User: The target is the flagellar secretion chaperone FliS: MFTPFHSRSANAYKVVGIETGIPQADPHTLVNMLFEGLLQQIGAARSALARGDIKAKCKHIVSAVRLLEEGLKGGLNHSAGGTLAQTLQDIYDFCEMRLTQANVRNDDRMLDEVRQVIEPIADAWKRIGGAVPVPERVM
The starting nanobody is: QLQLVESGGGLVQAGGSMRLSCAASGTIDIVFNGWHRQAPGKQRELVAKIDPYGLYYDDSVKGRFTISRDNTKNTVYLQMNSLKVEDTAVYYCAAVEFGGGARAYWGQGTQVTVSS

This is the structural model for those sequences.
């Protein structure tokens, strides 16, 4: 009954490293880059849709779905994260579904809905990684 | 409002072990907990964290320290083994409450002193 949990985490970091060319970035930075990349692709899809460029819109949505599925979802560590990891997986599954629906329907409001879900999570992640304010109290 | 209460610090001989605890009051939506430390004359540094993507340990503590979480108690632990004099520091726990504003919280700090 052996499951190599580290293999799943390594795959997520490998995906980010290949796409960004930053193979030595720490694990927190890699996840932050996945969130930033996802938001960038959603924004690019919205811009392409607004100007009627359906090919570009599709390309950006496909990239966003890949970042969700292979990066953010594929990198989850359910042993370490417990129920919170499952909550995030459910959120990512919802976002993948909505992006796919937005792509079929050319629906900017669904793209914006996904942004509204992801942005607070991405912001929280950035804060955890060392942006957490240091107390001013001196002992 | 979330409050973090640290416990377990104190004096220990080099080579010894110590377990720090950080209990969160009032919320069940803790996204992640981490431990930082600040040695005399040094900047605060991340020692270990646990989040939905895995565990992180600073290179100086890998293999000696273990972070774990008990979700039923809203408590995060730092088990410190094979302690060295250079581990002497004030240890702070940190947590992020997931939801609306993603607020971040810090404990008051607990002194760990490793004597040779």
């Amino acid at each position: 009954m052996f499951t190599p949990f580290h293999s799943r985490s390594a795959n997520a970091y490998k995906v980010v490293g290949i796409e960004t060319g930053i193979p030595q970035a720490d694990p927190h930075t890699l996840v932050n880059m996945l969130f930033e990349g996802l938001l960038q692709q959603i924004g690019a899809a919205r811009s392409a849709l607004a100007r009627g460029d359906i090919k570009a819109k599709c390309k950006h949505i496909v990239s966003a779905v890949r970042l969700l599925e292979e990066g953010l979802k594929g990198g989850l560590n359910h042993s370490a994260g417990g129920t919170l990891a499952q909550t995030l997986q459910d959120i990512y599954d919802f976002c993948e579904m909505r992006l796919t629906q937005a792509n079929v329907r050319n629906d900017d409001r669904m793209l914006d809905e996904v942004r509204q879900v992801i942005e607070p999570i991405a912001d929280a992640w950035k804060r955890i990684g060392g942006a957490v304010p240091v107390p001013e109290r001196v002992m | 409002q979330l409050q973090l209460v640290e416990s377990g610090g104190g004096l220990v001989q080099a080579g010894g072990s110590m377990r720090l605890s950080c209990a969160a009051s009032g919320t069940i939506d803790i996204v992640f907990n981490g431990w930082h430390r600040q040695a005399p004359g040094k900047q605060r540094e991340l020692v270990a964290k646990i989040d939905p993507y895995g565990l992180y340990y600073d290179d100086s503590v890998k293999g000696r320290f273990t972070i774990s979480r008990d979700n039923t108690k809203n408590t995060v632990y730092l088990q410190m083994n094979s302690l060295k004099v250079e581990d002497t520091a004030v240890y702070y726990c940190a947590a992020v409450e997931f939801g609306g504003g993603a607020r971040a919280y810090w404990g008051q700090g607990t002194q760990v002193t490793v004597s040779s």
How does it sit?

Advisor: The structures and outcomes here are all computed, with no experiment behind them. Numbering is sequential along each chain, not an antibody scheme.

The nanobody covers a mostly helical surface. In CDR2, Y53 nestles among target V31, L72, G75, L76 and W125, hydrogen-bonding to target Y92 and the L72 backbone. CDR1 touches target L84 and I128, while CDR3 meets target I121, A124 and I128. Each variant is compared with the template, the best design so far.

User: What does A104D do in CDR3?

Advisor: Predicted binding is improved. Alanine has no lasting contact, whereas aspartate forms a salt bridge with the positively charged target R127, the likely source of the gain. This becomes the template.

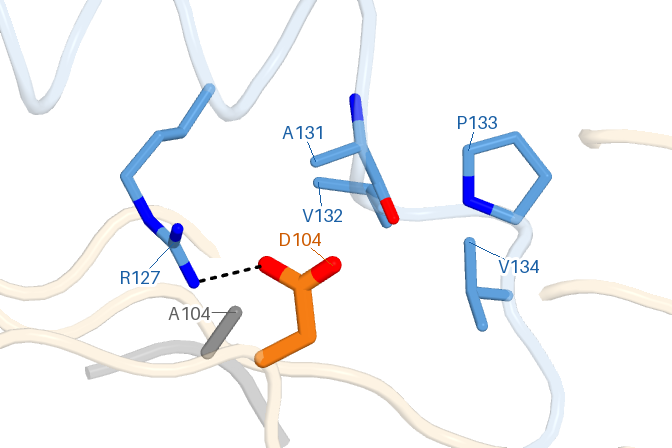
A104D near target R127, with the old side chain gray, the new one orange and target residues blue. Throughout, dashed lines are the polar contacts of just the one model drawn; the text goes by what most predictions agree on, which may be fewer bonds.

User: And P52G in CDR2?

Advisor: It comes out ahead in the prediction and is kept. Glycine gives up proline's contacts with target L84, A85 and L88 but retains the backbone hydrogen bond to target N77. The nanobody shifts, bringing its I30 onto target L84 and its V31 onto target T87 and L88. Removing the rigid ring may let CDR1 settle against that helix.

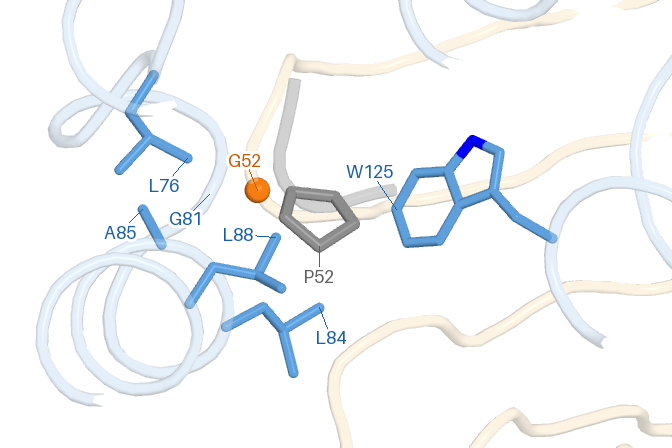
P52G with target L84, A85 and L88.

User: What about D29L in CDR1?

Advisor: Predicted affinity decreases, so D29 stays. Aspartate rests against target T87, while leucine finds no stable partner. The pose moves and binder I30 and V31 lose their new contacts, which may outweigh those gained by binder F32 and K49.

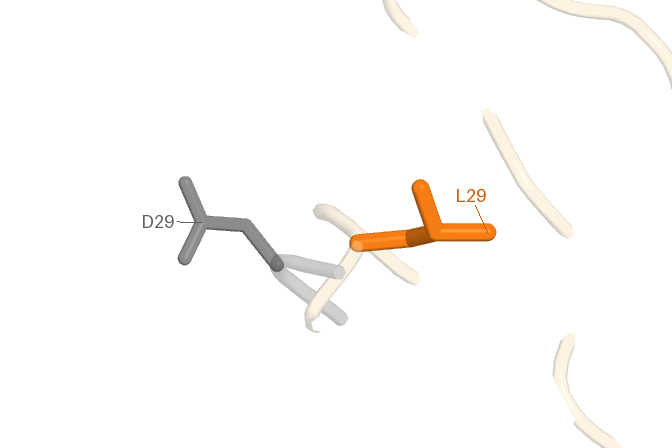
D29L, with the old binder overlaid on the new pose.

User: How do V31I in CDR1 and D51T in CDR2 fare together?

Advisor: The variant is predicted to bind more tightly, and both carry forward. The larger isoleucine keeps target T87 and L88 and also reaches I121, while threonine lies against target W125 as aspartate does. Binder A102 gains a backbone hydrogen bond to target R127. Extra hydrophobic contact plausibly helps, but neither replacement is isolated.

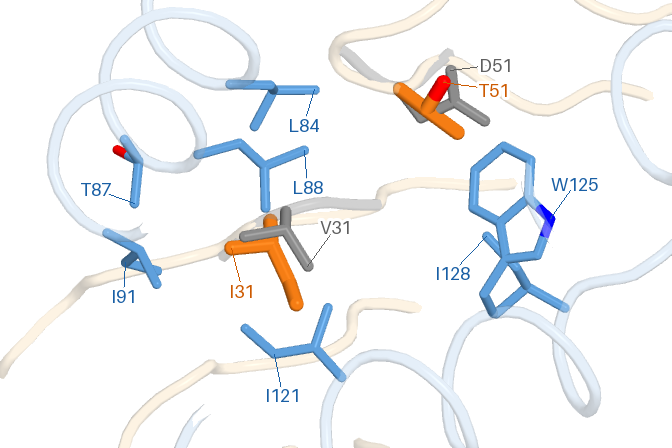
V31I and D51T with target T87, L88, I121 and W125.

User: What does V96I do in CDR3?

Advisor: It underperforms in silico and is dropped. Valine only grazes target A124 and I128, and isoleucine fits more closely against both, so the contacts do not explain the loss.

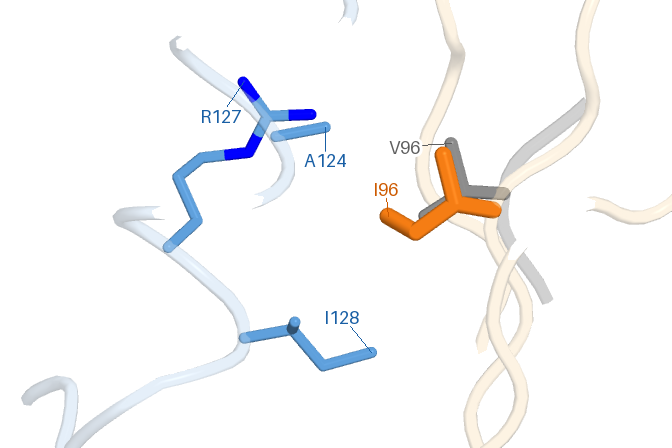
V96I beside target A124, R127 and I128.

User: What about K49W, I50Y and Y53F in CDR2, with F98L in CDR3?

Advisor: Predicted binding is greatly reduced, and the template stands. Tryptophan still touches target I128 but loses lysine's hydrogen bond to its backbone. Y50 keeps target L84, adds G81 and bonds to the A80 backbone. L98 keeps target I91 and I121 but loses V117. F53 occupies the same pocket without the hydroxyl that bonds to target L72 and Y92. Leaving those partners unsatisfied could be costly, though any of the four replacements may contribute.

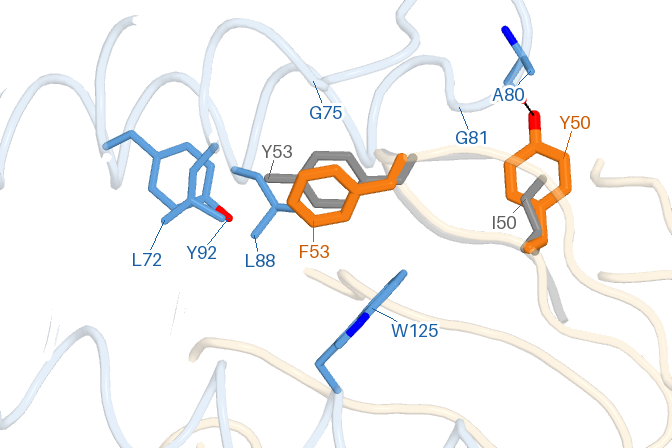
Y53F and I50Y with target L72, A80, G81 and Y92.

User: And F32L in CDR1?

Advisor: It is predicted to bind more weakly and is set aside. Phenylalanine spans target A124, W125 and I128, while leucine reaches only the latter two, perhaps leaving a gap.

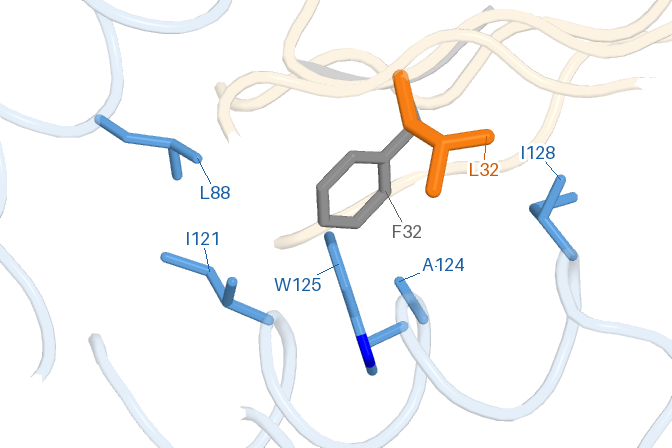
F32L beside target A124, W125 and I128.

User: What happens with D29G plus V96I?

Advisor: The pair comes out behind in the prediction, so neither is kept. D29 has no persistent contact in this template, and glycine just brushes target T87. I96 again presses on target A124 and I128. The outcome resembles V96I alone, so glycine need not be responsible.

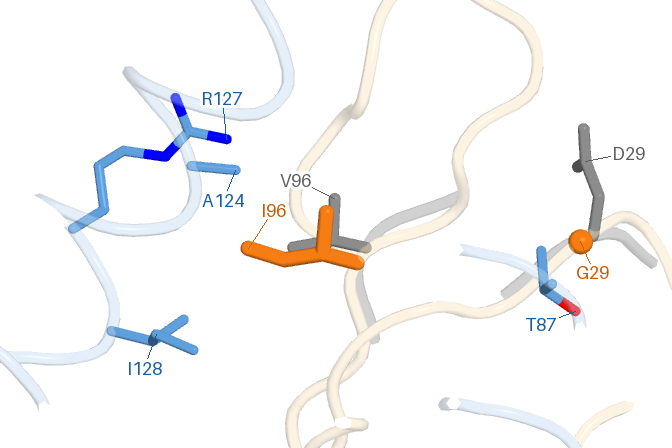
V96I and D29G with target T87, A124 and I128.

User: How about F32L, T51D, V96I and F98V together?

Advisor: Predicted affinity increases, making this the template. L32 gives up target A124, while I96 covers target A124, W125 and I128. The restored D51 stays on target W125, and V98 holds target I91 and I121 without V117. Framework H36 now meets target I128 and hydrogen-bonds to its backbone, although binder I31 loses target I121.

F32L and V96I each lower predicted affinity alone, so context matters. Shrinking two aromatic side chains may make room for isoleucine, but no single replacement can take the credit.

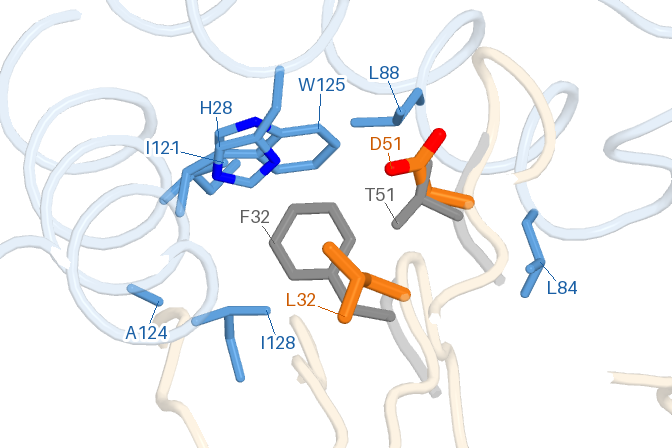
F32L and T51D with target H28, A124, W125 and I128.

User: What do I31L, K49R, I96L and D104S do across the three loops?

Advisor: The variant falls far behind in the prediction and is discarded. L31 trades target T87 for I121 and W125, and R49 moves its hydrogen bond from target H28 to the I128 backbone. L96 keeps only target A124, and S104 loses the salt bridge to target R127. Losing both charge pairing and packing along that helix may explain the drop, though the effects are entangled.

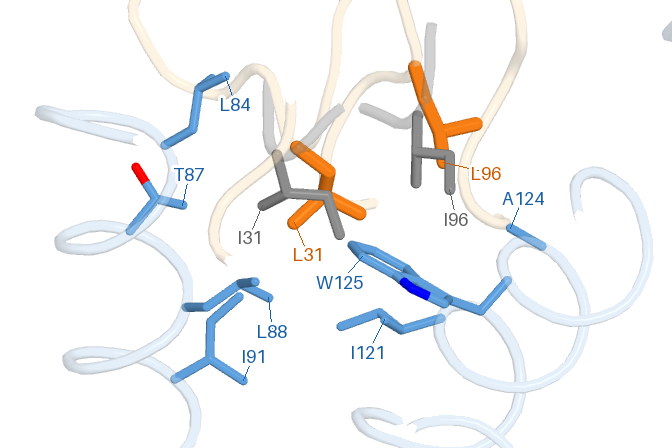
I31L and I96L with target L88, I121, A124 and W125.

User: And G99A in CDR3?

Advisor: Predicted binding is essentially unchanged. Neither residue makes sustained contact with FliS, so the added methyl apparently has nothing to engage. G99 stays.

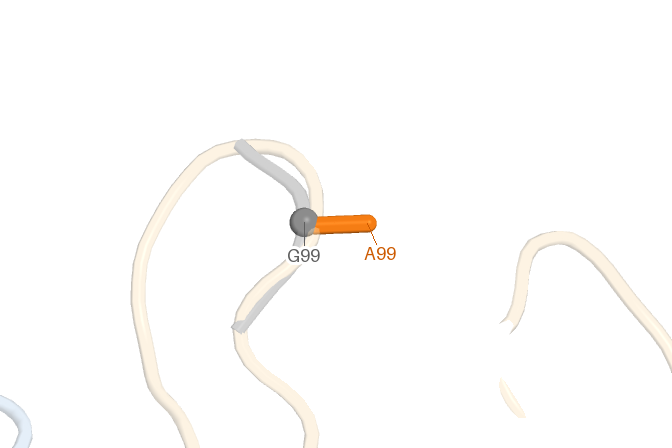
G99A on the binder.

User: What does D51F do?

Advisor: Predicted affinity decreases sharply, so D51 stays. Phenylalanine keeps target W125 and adds H28, but the pose shifts. Binder L32, H36 and D104 lose their packing against target W125, I128 and A124, respectively. The ring is probably too bulky for a site that accepts aspartate or threonine.

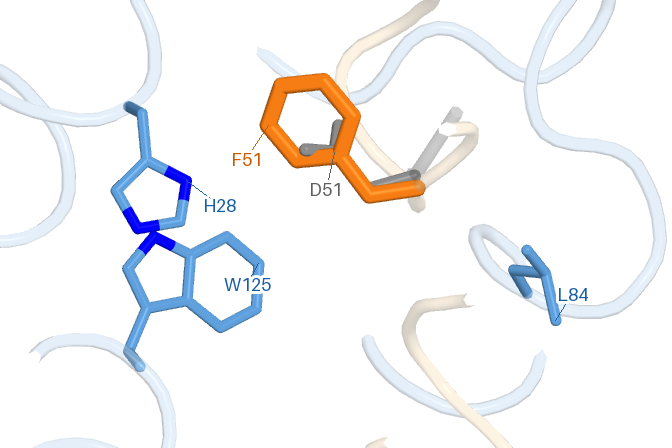
D51F with target H28, L84 and W125.

User: What about I50R with G52S?

Advisor: This variant underperforms badly in silico and is rejected. Arginine abandons isoleucine's hydrophobic contact with target L84 and merely skims A80. Serine keeps the backbone bond to target N77 and touches L84 and A85, much as proline does, while binder Y53 loses target L88. Lost packing at 50, crowding at 52 or both could be responsible.

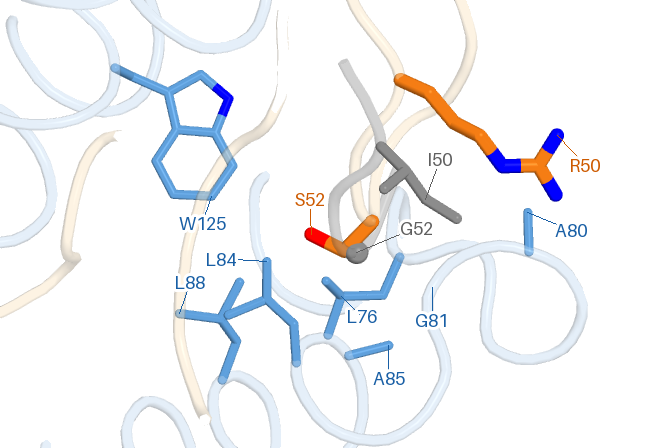
G52S and I50R with target A80, L84, A85 and L88.

User: How do A94Y and I96L fare in CDR3?

Advisor: They come out about level in the prediction, and the template is retained. Tyrosine lies against target I128, which alanine hardly reaches. Leucine loses target W125 and I128, and binder H36 also lets go of I128. The gains and losses may cancel.

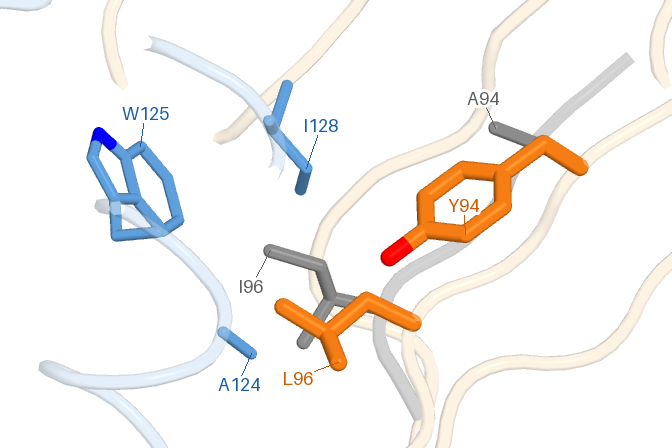
I96L and A94Y with target A124, W125 and I128.

User: And D104S alone?

Advisor: Predicted binding is reduced, so D104 stays. Aspartate sits against target A124, R127 and I128 and pairs with the arginine's charge, whereas neutral serine only grazes A124. This supports a role for the salt bridge. The drop is smaller than with I31L, K49R and I96L included, suggesting that those add a cost.

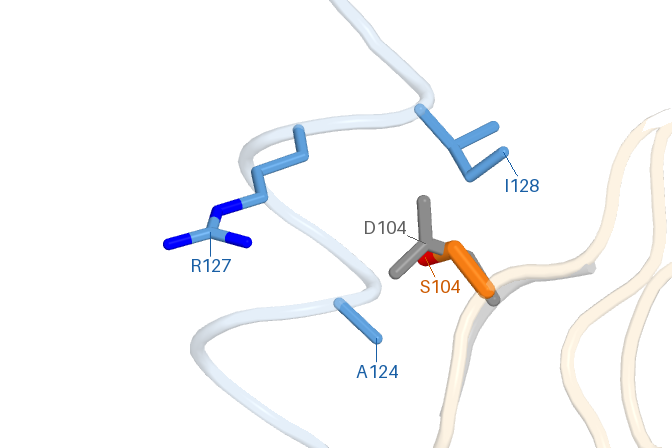
D104S beside target A124, R127 and I128.

User: What does Y56S do in CDR2?

Advisor: Predicted affinity stays about the same, and Y56 remains. Neither side chain consistently touches FliS, which probably explains why losing the ring matters little.

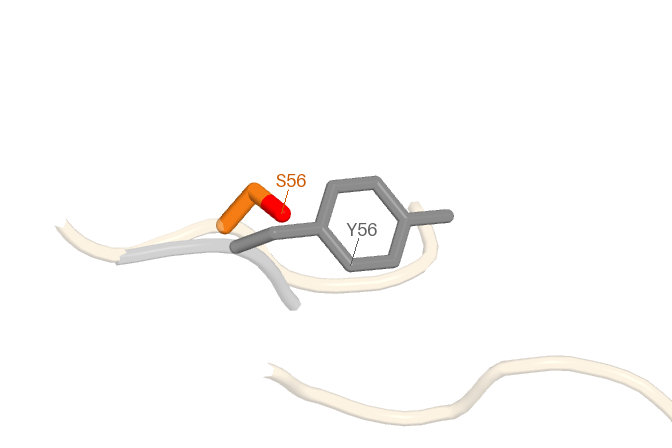
Y56S on the binder.

User: And D29G alone?

Advisor: It roughly ties with the template in silico and is not adopted. Both residues scarcely reach target T87, so aspartate seems dispensable here, even though leucine is unfavorable in an earlier template.

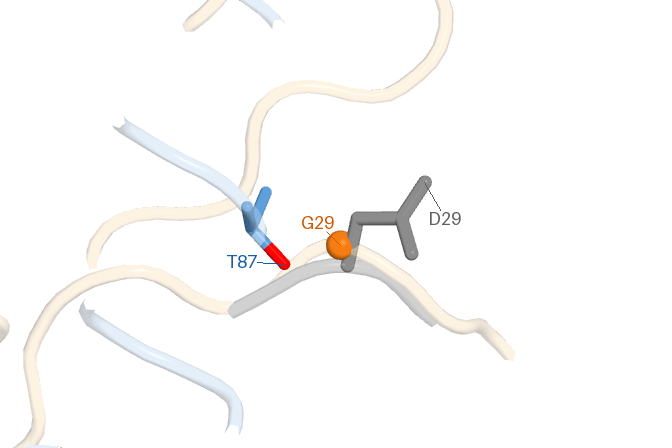
D29G near target T87.

User: Which design is best overall?

Advisor: The best carries V31I, F32L, P52G, V96I, F98V and A104D, with position 51 back at aspartate. It comes out far ahead of the start in the prediction, with a confidently modelled interface.

Its sequence is: QLQLVESGGGLVQAGGSMRLSCAASGTIDIILNGWHRQAPGKQRELVAKIDGYGLYYDDSVKGRFTISRDNTKNTVYLQMNSLKVEDTAVYYCAAIEVGGGARDYWGQGTQVTVSS

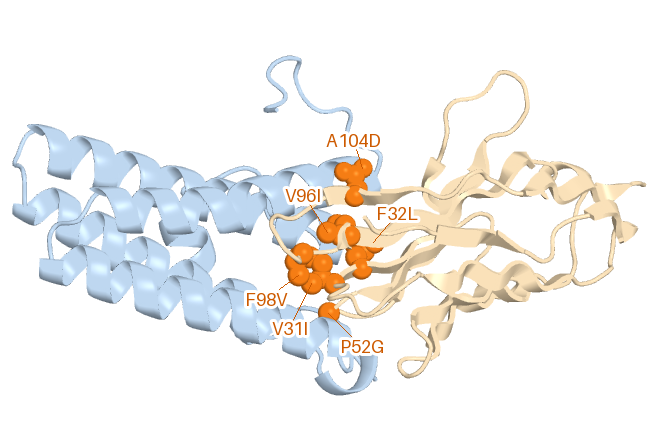
The final complex, with FliS pale blue, the nanobody pale orange and side chains that differ from the start as orange spheres.

User: What does this target want from a binder?

Advisor: The predictions favor hydrophobic coverage of the helices, secured by a few polar contacts. On the binder, that means tyrosine at 53 bonding to target L72 and Y92, aspartate at 104 facing target R127, lysine at 49 by target H28, and histidine at 36 by the target I128 backbone. Glycine suits 52, where the backbone bonds to target N77.

Around these, they favor branched nonpolar side chains chosen as a set: I30, I31 and I50 over target L84, T87 and L88, and L32, I96 and V98 over target I91, I121, A124, W125 and I128. They disfavor a bulky ring at 51, leucine at 29 and losing the charge at 104. Removing the hydroxyl at 53 or placing arginine at 50 also looks risky, though that evidence comes only from combined replacements.